# Mutations in a nanobody against PTS sugar transporter subunit IIB

The target was PTS sugar transporter subunit IIB from Actinomycetes.

Target sequence: MKIITVCTMGIGTSILLKMNVEKVLDQLGLSGSVEASDLGSARGASQSADLIMTNAEMARALSDVAVPVAVVHNFMDTEEIARALREAARQ

Starting nanobody sequence: QWQLVESGGGLVQAGGSLRLSCTASGFTYPILLMGWYRQTAGNEREWVAFINTDGRTVYADSVKGRFTISRDNAKNTVYLQMNSLKPEDTAVYYCAAVVQEYEGTEEYWGQGTPVTVSS

Computed backbone of the complex, before any changes:
Amino acid sequence: MKIITVCTMGIGTSILLKMNVEKVLDQLGLSGSVEASDLGSARGASQSADLIMTNAEMARALSDVAVPVAVVHNFMDTEEIARALREAARQ
Amino acid sequence: QWQLVESGGGLVQAGGSLRLSCTASGFTYPILLMGWYRQTAGNEREWVAFINTDGRTVYADSVKGRFTISRDNAKNTVYLQMNSLKPEDTAVYYCAAVVQEYEGTEEYWGQGTPVTVSS
Repeated sequence: MKIITVCTMGIGTSILLKMNVEKVLDQLGLSGSVEASDLGSARGASQSADLIMTNAEMARALSDVAVPVAVVHNFMDTEEIARALREAARQ
Repeated sequence: QWQLVESGGGLVQAGGSLRLSCTASGFTYPILLMGWYRQTAGNEREWVAFINTDGRTVYADSVKGRFTISRDNAKNTVYLQMNSLKPEDTAVYYCAAVVQEYEGTEEYWGQGTPVTVSS
């Protein structure tokens, strides 16, 4: 599973989400790669991705992409991230 | 008032080493991630390395194997050990902190510390 993380601020907040998603993947025993992106690069990268994980604001900006977009409200909430990953894995 | 104070920049010969430090103070919200960007003249700021509170690290491909980020949580300080320096590493290095605030995460930058690598 290839996951792209996107955030509204600089790449640092996308990296925060990437690191927490990687932590949850390890905790769940799921395999996947996670790449942090900015909004400008995310549409191009989405063509080779299985999932975008982002906040609500960026999900609206990416409403035109074909890949699933999962919204995470609290990037530190590992249970929220786990739910989003489980839902994406069932699709 | 919050501060991010960088130190350790300077002039060094190619192949040499420098260690940058950044100390965070005055933040009222938890710092979740600290790291470094760099910017060369005429170019966009690019990320270099980040470390979270668990000690997990990420590096840009251009610095993997040469740079090491570390953190002293008790001092709210991060270090960037830069080895095998190349002239291409010449830049202003900025400390960054990602902070969990009421409305979401925010990113803050220091004033920067210049590094010059001469051949």

All structures and binding effects described here came from computation, not measurement.

## D54P

With D54P included, the binder was predicted to track the starting design closely. In CDR2, binder Asp54 had formed a salt bridge with target Lys23, whereas proline made no lasting contact, so the bridge apparently contributed little. The starting sequence remained the working design, the base for further mutations.

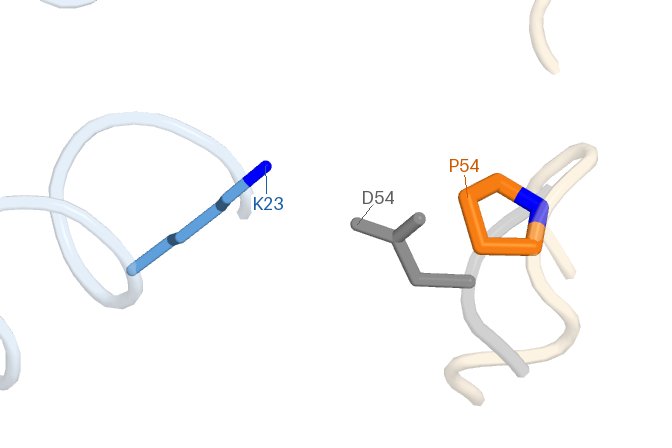
D54P beside target Lys23, with the old side chain in gray, the new one in orange and target residues in blue. Only one of the repeated predictions is pictured each time, with dashes for its possible hydrogen bonds; some don't hold up in repeat predictions, and the text doesn't count them.

## V58L

Relative to the working design, V58L made the modelled interaction neither stronger nor weaker. The longer CDR2 side chain traded target Met19 for Ile15 and Lys18, and binder Trp109 gained contact with target Gly10. The exchange seemed an even one, and the mutation was not kept.

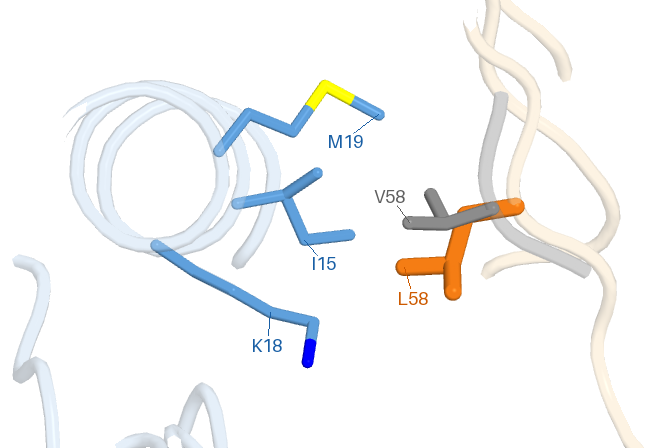
V58L with target Ile15, Lys18 and Met19.

## E107D

The prediction was that E107D left binding about unchanged. In CDR3, binder Glu107 had hydrogen-bonded to the backbone of target Gly12. Aspartate kept that bond, rested against Gly12 and also bonded to the backbone of target Thr13. These residues lie at the start of a helix, where exposed backbone NH groups generally suit either acid. Glutamate stayed.

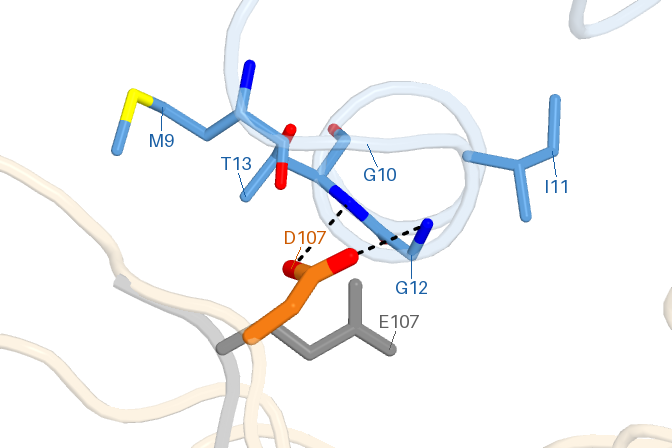
E107D with the target stretch from Met9 to Thr13.

## F50V

With F50V included, the binder was expected to underperform the working design. In CDR2, binder Phe50 had covered target Gly12 and Ile15. The variant could not be placed reliably on the target, so its contacts were unknown, but valine was plausibly too small to replace the ring. The mutation was dropped.

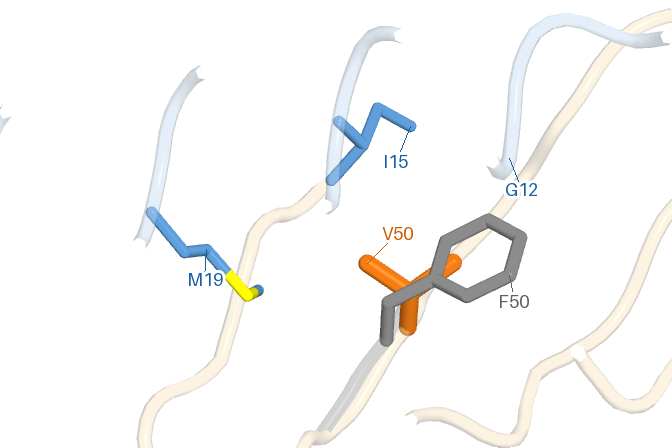
F50V with target Gly12, Ile15 and Met19.

## L33V+F50D+T105V

Relative to the working design, L33V+F50D+T105V made the predicted interaction far weaker. Binder Leu33, in CDR1, had lain against target Ile15, Leu16 and Met19, while binder Thr105, in CDR3, only grazed the target. This design gave no trustworthy bound structure. Shortening the leucine and replacing binder Phe50 with a charge probably spoiled hydrophobic packing, though no single mutation could be blamed. None was kept.

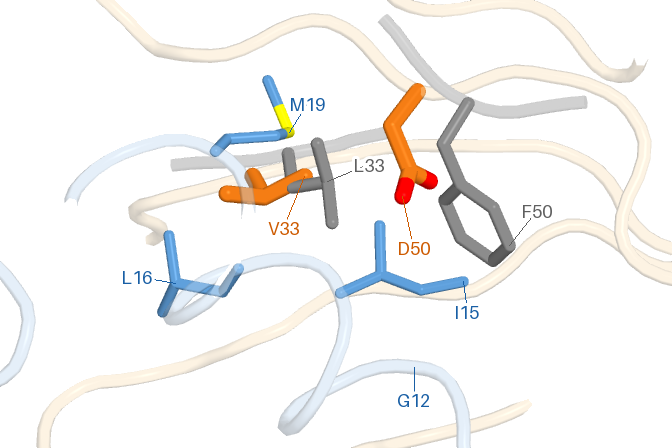
L33V and F50D with target Gly12, Ile15, Leu16 and Met19.

## V98I

V98I was predicted to leave binding much as it was. In CDR3, binder Val98 had touched target Gly12 and Thr13. Isoleucine kept only the Gly12 contact, while binder Val58 picked up target Lys18. One extra carbon seemed tolerable but unhelpful, and valine stayed.

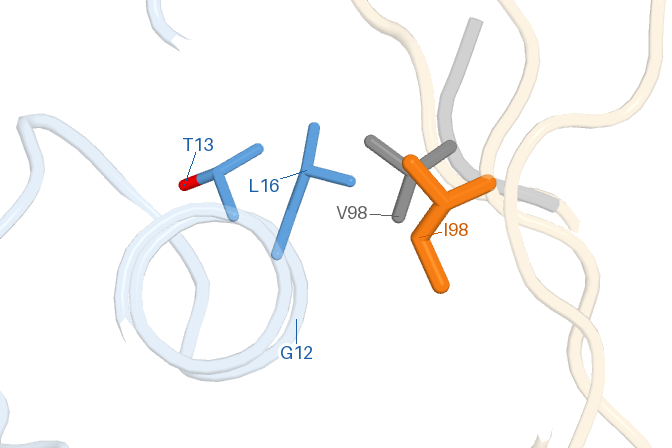
V98I with target Gly12, Thr13 and Leu16.

## T105E

With T105E included, the binder was predicted to outbind the working design. Binder Thr105 had merely brushed target Met9, Thr13, Leu16 and Phe75, whereas glutamate packed against Phe75. The longer side chain probably reached a target loop that threonine could not properly engage. T105E joined the working design.

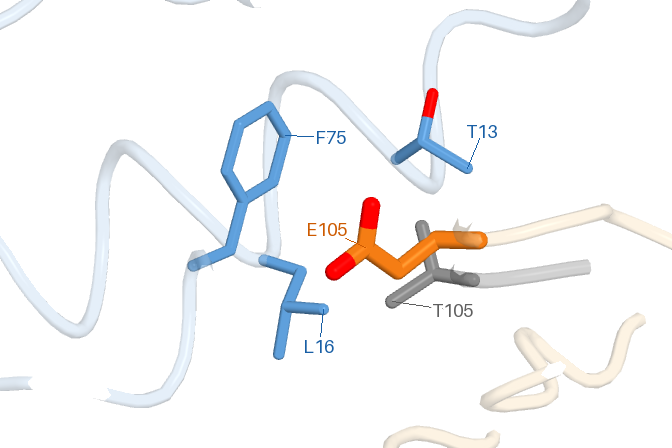
T105E with target Thr13, Leu16 and Phe75.

## N52Q

Relative to the working design, N52Q left the computed interaction about as strong. In CDR2, binder Asn52 had rested on target Met19, and glutamine instead hydrogen-bonded to target Asn20. Binder Arg56 also gained packing against target Met19 and hydrogen bonds to its backbone and to Asn20. The added bonds may only have repaid the cost of displacing water. The mutation was not kept.

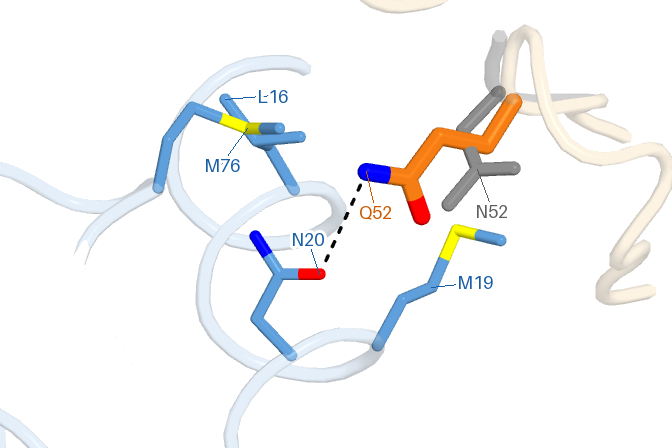
N52Q with target Leu16, Met19, Asn20 and Met76.

## Y29R+L32P+Y102E

The prediction was that Y29R+L32P+Y102E strengthened binding. In CDR1, binder Pro32 touched target Leu16 and Met76, as leucine had. Binder positions 29 (CDR1) and 102 (CDR3) made no stable contact before or after. Elsewhere, binder Leu33, Val58 and Gln100 gained packing against target Gly12, Ile15 and Met76, respectively. Proline may have stiffened its loop in a useful shape, but the mutations' effects could not be separated. All three were carried forward.

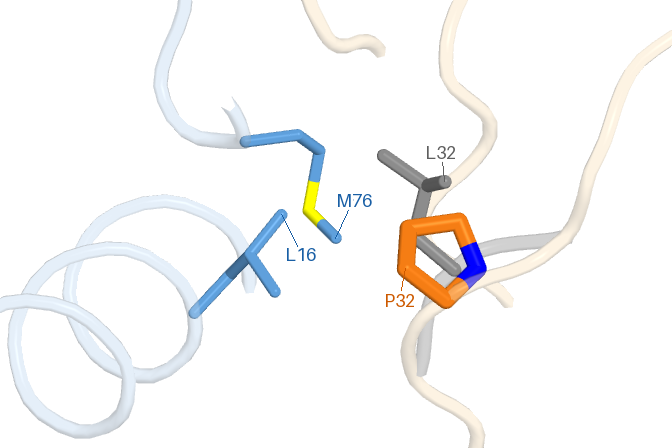
L32P with target Leu16 and Met76.

## P32L+R56H+E105M

With P32L+R56H+E105M included, the binder was expected to underperform the working design. Binder Leu32 kept proline's partners, and His56 in CDR2 settled against target Met19, which arginine had only skimmed. Binder Met105 touched target Thr13, Leu16 and Phe75, but lacked the hydrogen bond that glutamate had by then formed with the Phe75 backbone.

Binder Leu33 and Phe50 also lost target Gly12, and framework Tyr37 lost a hydrogen bond to the backbone of target Ile11. These losses may have outweighed the new packing, though the responsible mutation was unclear. All three were dropped.

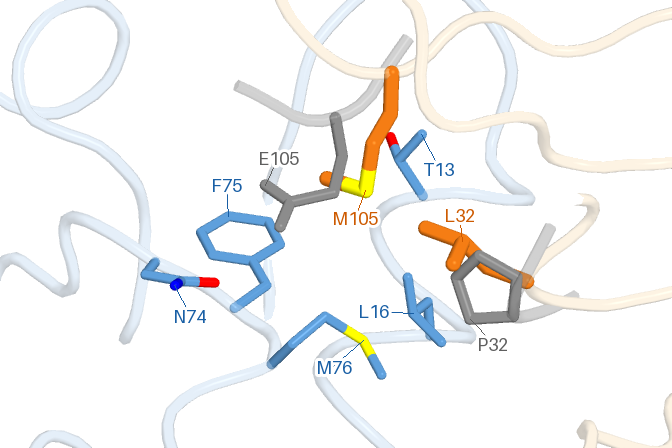
E105M and P32L with target Thr13, Leu16, Asn74, Phe75 and Met76.

## L33I+E106Q+E107S

Relative to the working design, L33I+E106Q+E107S made the modelled interaction far weaker. Binder Ile33 held target Ile15, Leu16 and Met19 but lost Gly12. In CDR3, Gln106 gave up a faint contact with target Thr13, and Ser107 lacked glutamate's bond to the target Gly12 backbone.

Binder Tyr37 lost its bond to target Ile11, binder Val58 exchanged target Ile15 for Lys18, and binder Glu105 gained target Leu16. A looser hold on the start of the helix was a likely cause, although no mutation was isolated. None was kept.

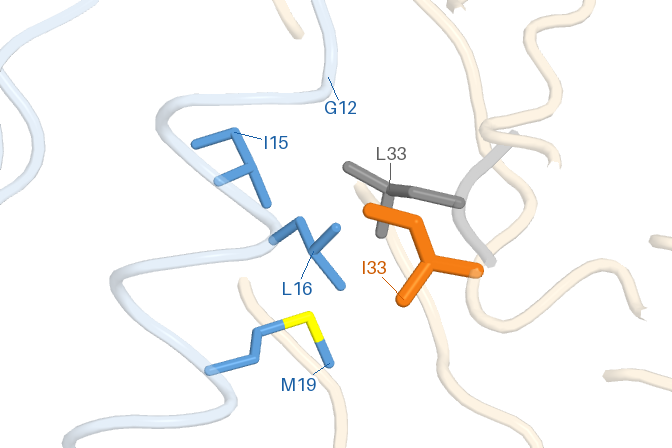
L33I with target Gly12, Ile15, Leu16 and Met19.

## L33F

L33F was predicted to weaken binding greatly. Phenylalanine met the same target residues as leucine (Gly12, Ile15, Leu16 and Met19), but binder Pro32 lost target Leu16 and binder Val58 lost target Ile15. The ring may have held its neighbours off the helix, though these contacts hardly explained so large a drop. Leucine stayed.

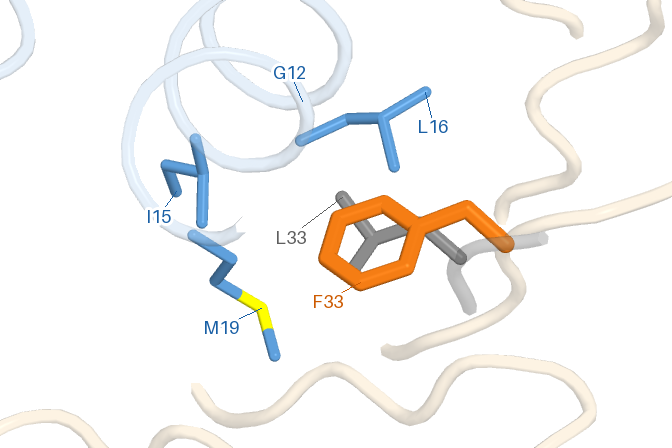
L33F with target Gly12, Ile15, Leu16 and Met19.

## E106N

With E106N included, the binder was predicted to stay level with the working design. Both side chains only brushed target Thr13, suggesting that length and charge mattered little at this CDR3 position. The mutation was not kept.

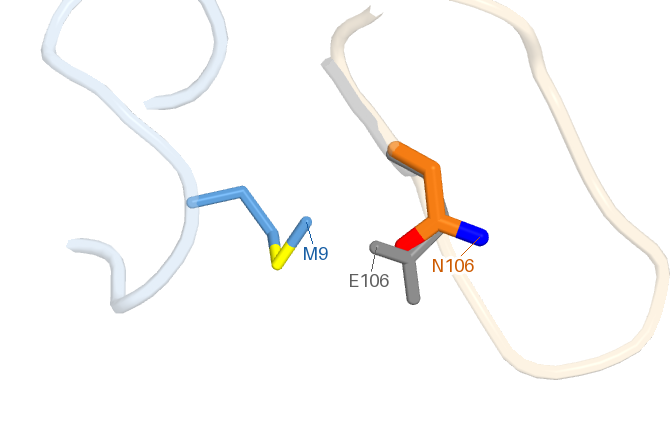
E106N with target Met9.

## L33Y

Relative to the working design, L33Y made the predicted interaction far weaker. Binder Leu33 had fitted against the target helix from Gly12 to Met19, but no reliable placement emerged for the tyrosine variant. As with phenylalanine, the ring was probably too bulky, and the mutation was dropped.

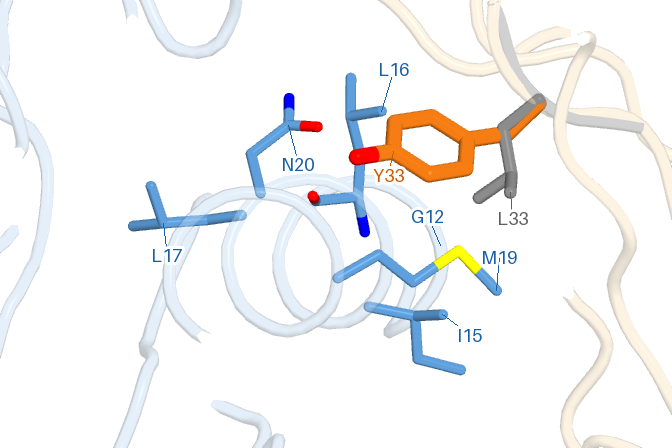
L33Y laid onto the working design's pose, with target Gly12, Ile15, Leu16, Leu17, Met19 and Asn20.

## E107T

The prediction was that E107T weakened binding sharply. Threonine lost glutamate's hydrogen bond to the target Gly12 backbone and only skimmed Met9, Gly12 and Thr13. Binder Leu33 and Phe50 also came away from target Gly12, and binder Tyr37 lost its bond to target Ile11. A short, neutral side chain apparently could not anchor the start of the helix. Glutamate stayed.

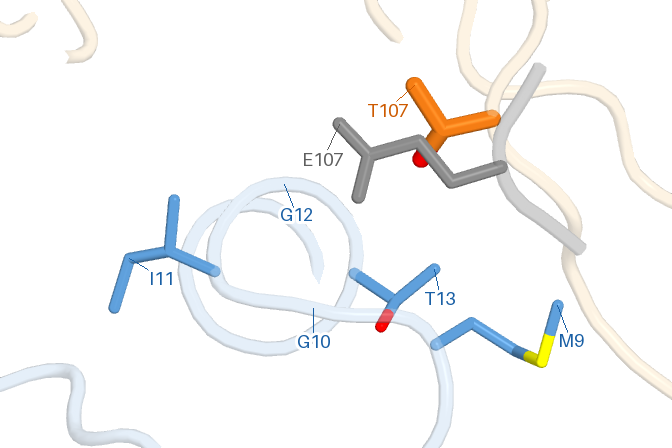
E107T with the target stretch from Met9 to Thr13.

## F50V in the updated working design

With F50V included, the binder was expected to fall far short of the working design. This time the contacts could be read: valine kept target Ile15 but lost Gly12. Because glycine has no side chain, it leaves a hollow that the ring of binder Phe50 probably filled and valine could not. The mutation was again dropped.

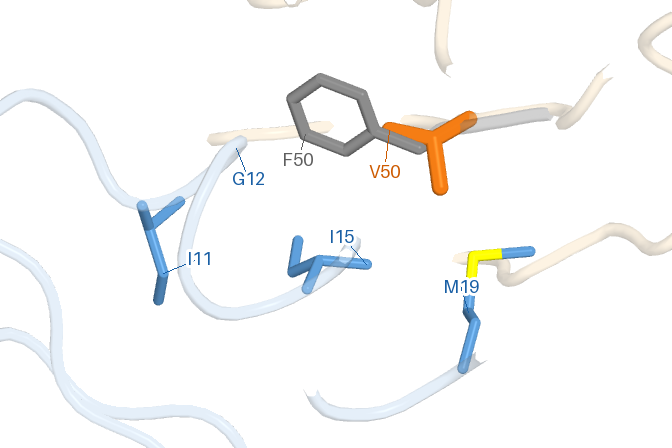
F50V with target Ile11, Gly12, Ile15 and Met19.

## E105Q

Relative to the working design, E105Q made the modelled interaction stronger. Binder Glu105 had packed against target Phe75 and bonded to its backbone. Glutamine packed against target Cys7, Thr13 and Phe75, and hydrogen-bonded to target Asn55 and the His73 backbone. Binder Gln100 also gained bonds to the backbones of target His73 and Phe75, and packing against Asn74.

An amide can donate hydrogen bonds as well as accept them, and costs less to bury than a carboxylate, which probably suited this site. E105Q entered the working design.

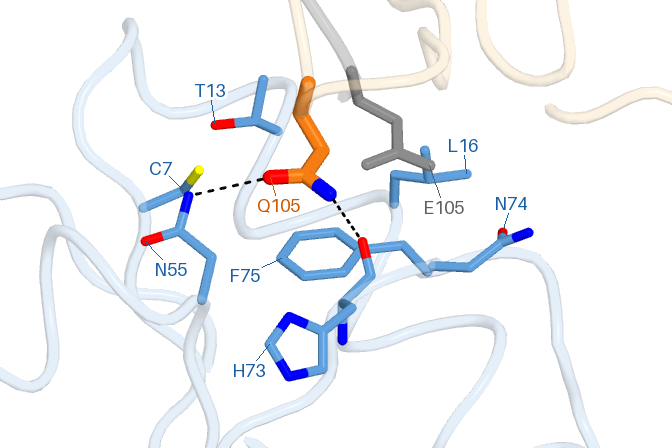
E105Q with target Cys7, Thr13, Leu16, Asn55, His73, Asn74 and Phe75.

## E107N

E107N was predicted to weaken binding greatly. Asparagine lost the bond to the target Gly12 backbone and made only glancing contact with Met9, Gly12 and Thr13, while binder Tyr37 lost its bond to target Ile11. Similarly sized aspartate had been tolerated in an earlier design, so the missing charge was a likelier cause than length. Glutamate stayed.

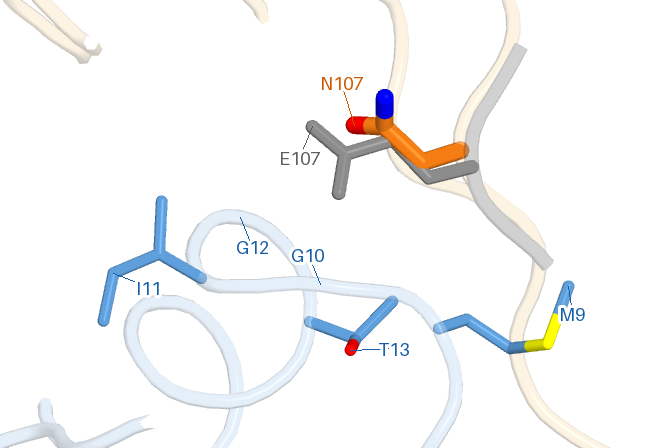
E107N with the target stretch from Met9 to Thr13.

## V98Y

With V98Y included, the binder was predicted to underperform the working design by a wide margin. Binder Val98 by then touched target Gly12, Thr13 and Leu16. Tyrosine lost Leu16, as did binder Pro32, and binder Tyr37 and Gln105 lost their bonds to the backbones of target Ile11 and His73, respectively. The ring probably crowded the interface, and a new salt bridge from binder Arg56 to target Asp26 did not compensate. The mutation was dropped.

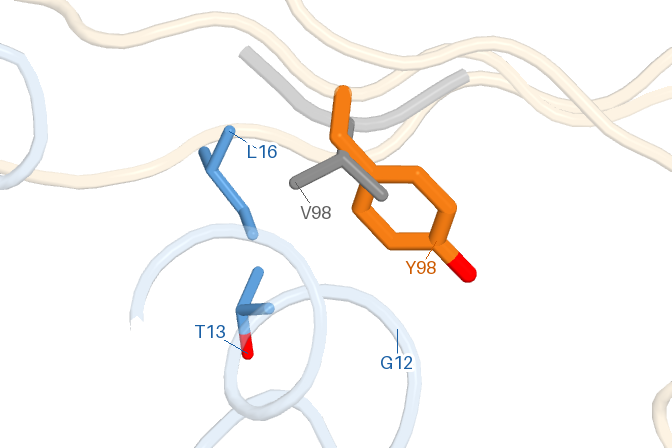
V98Y with target Gly12, Thr13 and Leu16.

## The final design: Y29R+L32P+Y102E+T105Q

The best design overall was the one produced by E105Q. It was predicted to bind far better than the starting nanobody, and its interface was modelled with confidence.

Final sequence: QWQLVESGGGLVQAGGSLRLSCTASGFTRPIPLMGWYRQTAGNEREWVAFINTDGRTVYADSVKGRFTISRDNAKNTVYLQMNSLKPEDTAVYYCAAVVQEEEGQEEYWGQGTPVTVSS

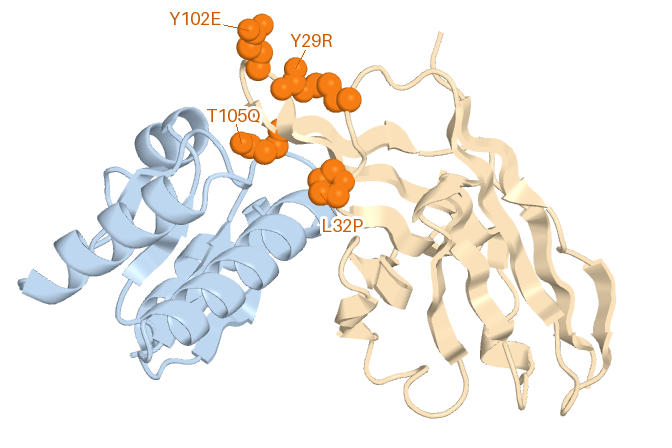
The whole final complex, with the target in pale blue, the binder in pale orange and side chains that differ from the start as orange spheres.

## What the predictions favored

The predictions favored a close hydrophobic fit along the target helix from Ile11 to Met19, supplied by binder Pro32, Leu33, Phe50, Val58 and Val98. Framework Tyr37 and Trp47 also touched this helix but were never varied. Binder position 33 did best with leucine, 50 with its aromatic ring, and 98 with valine or isoleucine.

The polar anchors had different preferences. Binder position 107 favored an acid, glutamate or aspartate, facing the target Gly12 backbone. Binder position 105 favored a long polar side chain, glutamine above glutamate, which reached target Asn55 and joined binder Gln100 on the target loop from His73 to Met76. Y29R+L32P+Y102E was supported only as a set, and single mutations at binder positions 52, 54, 58 and 106 made little difference.

The changes to avoid in the binder were aromatic rings at 33 or 98, a small side chain at 50 and a neutral residue at 107, all of which lowered predicted binding.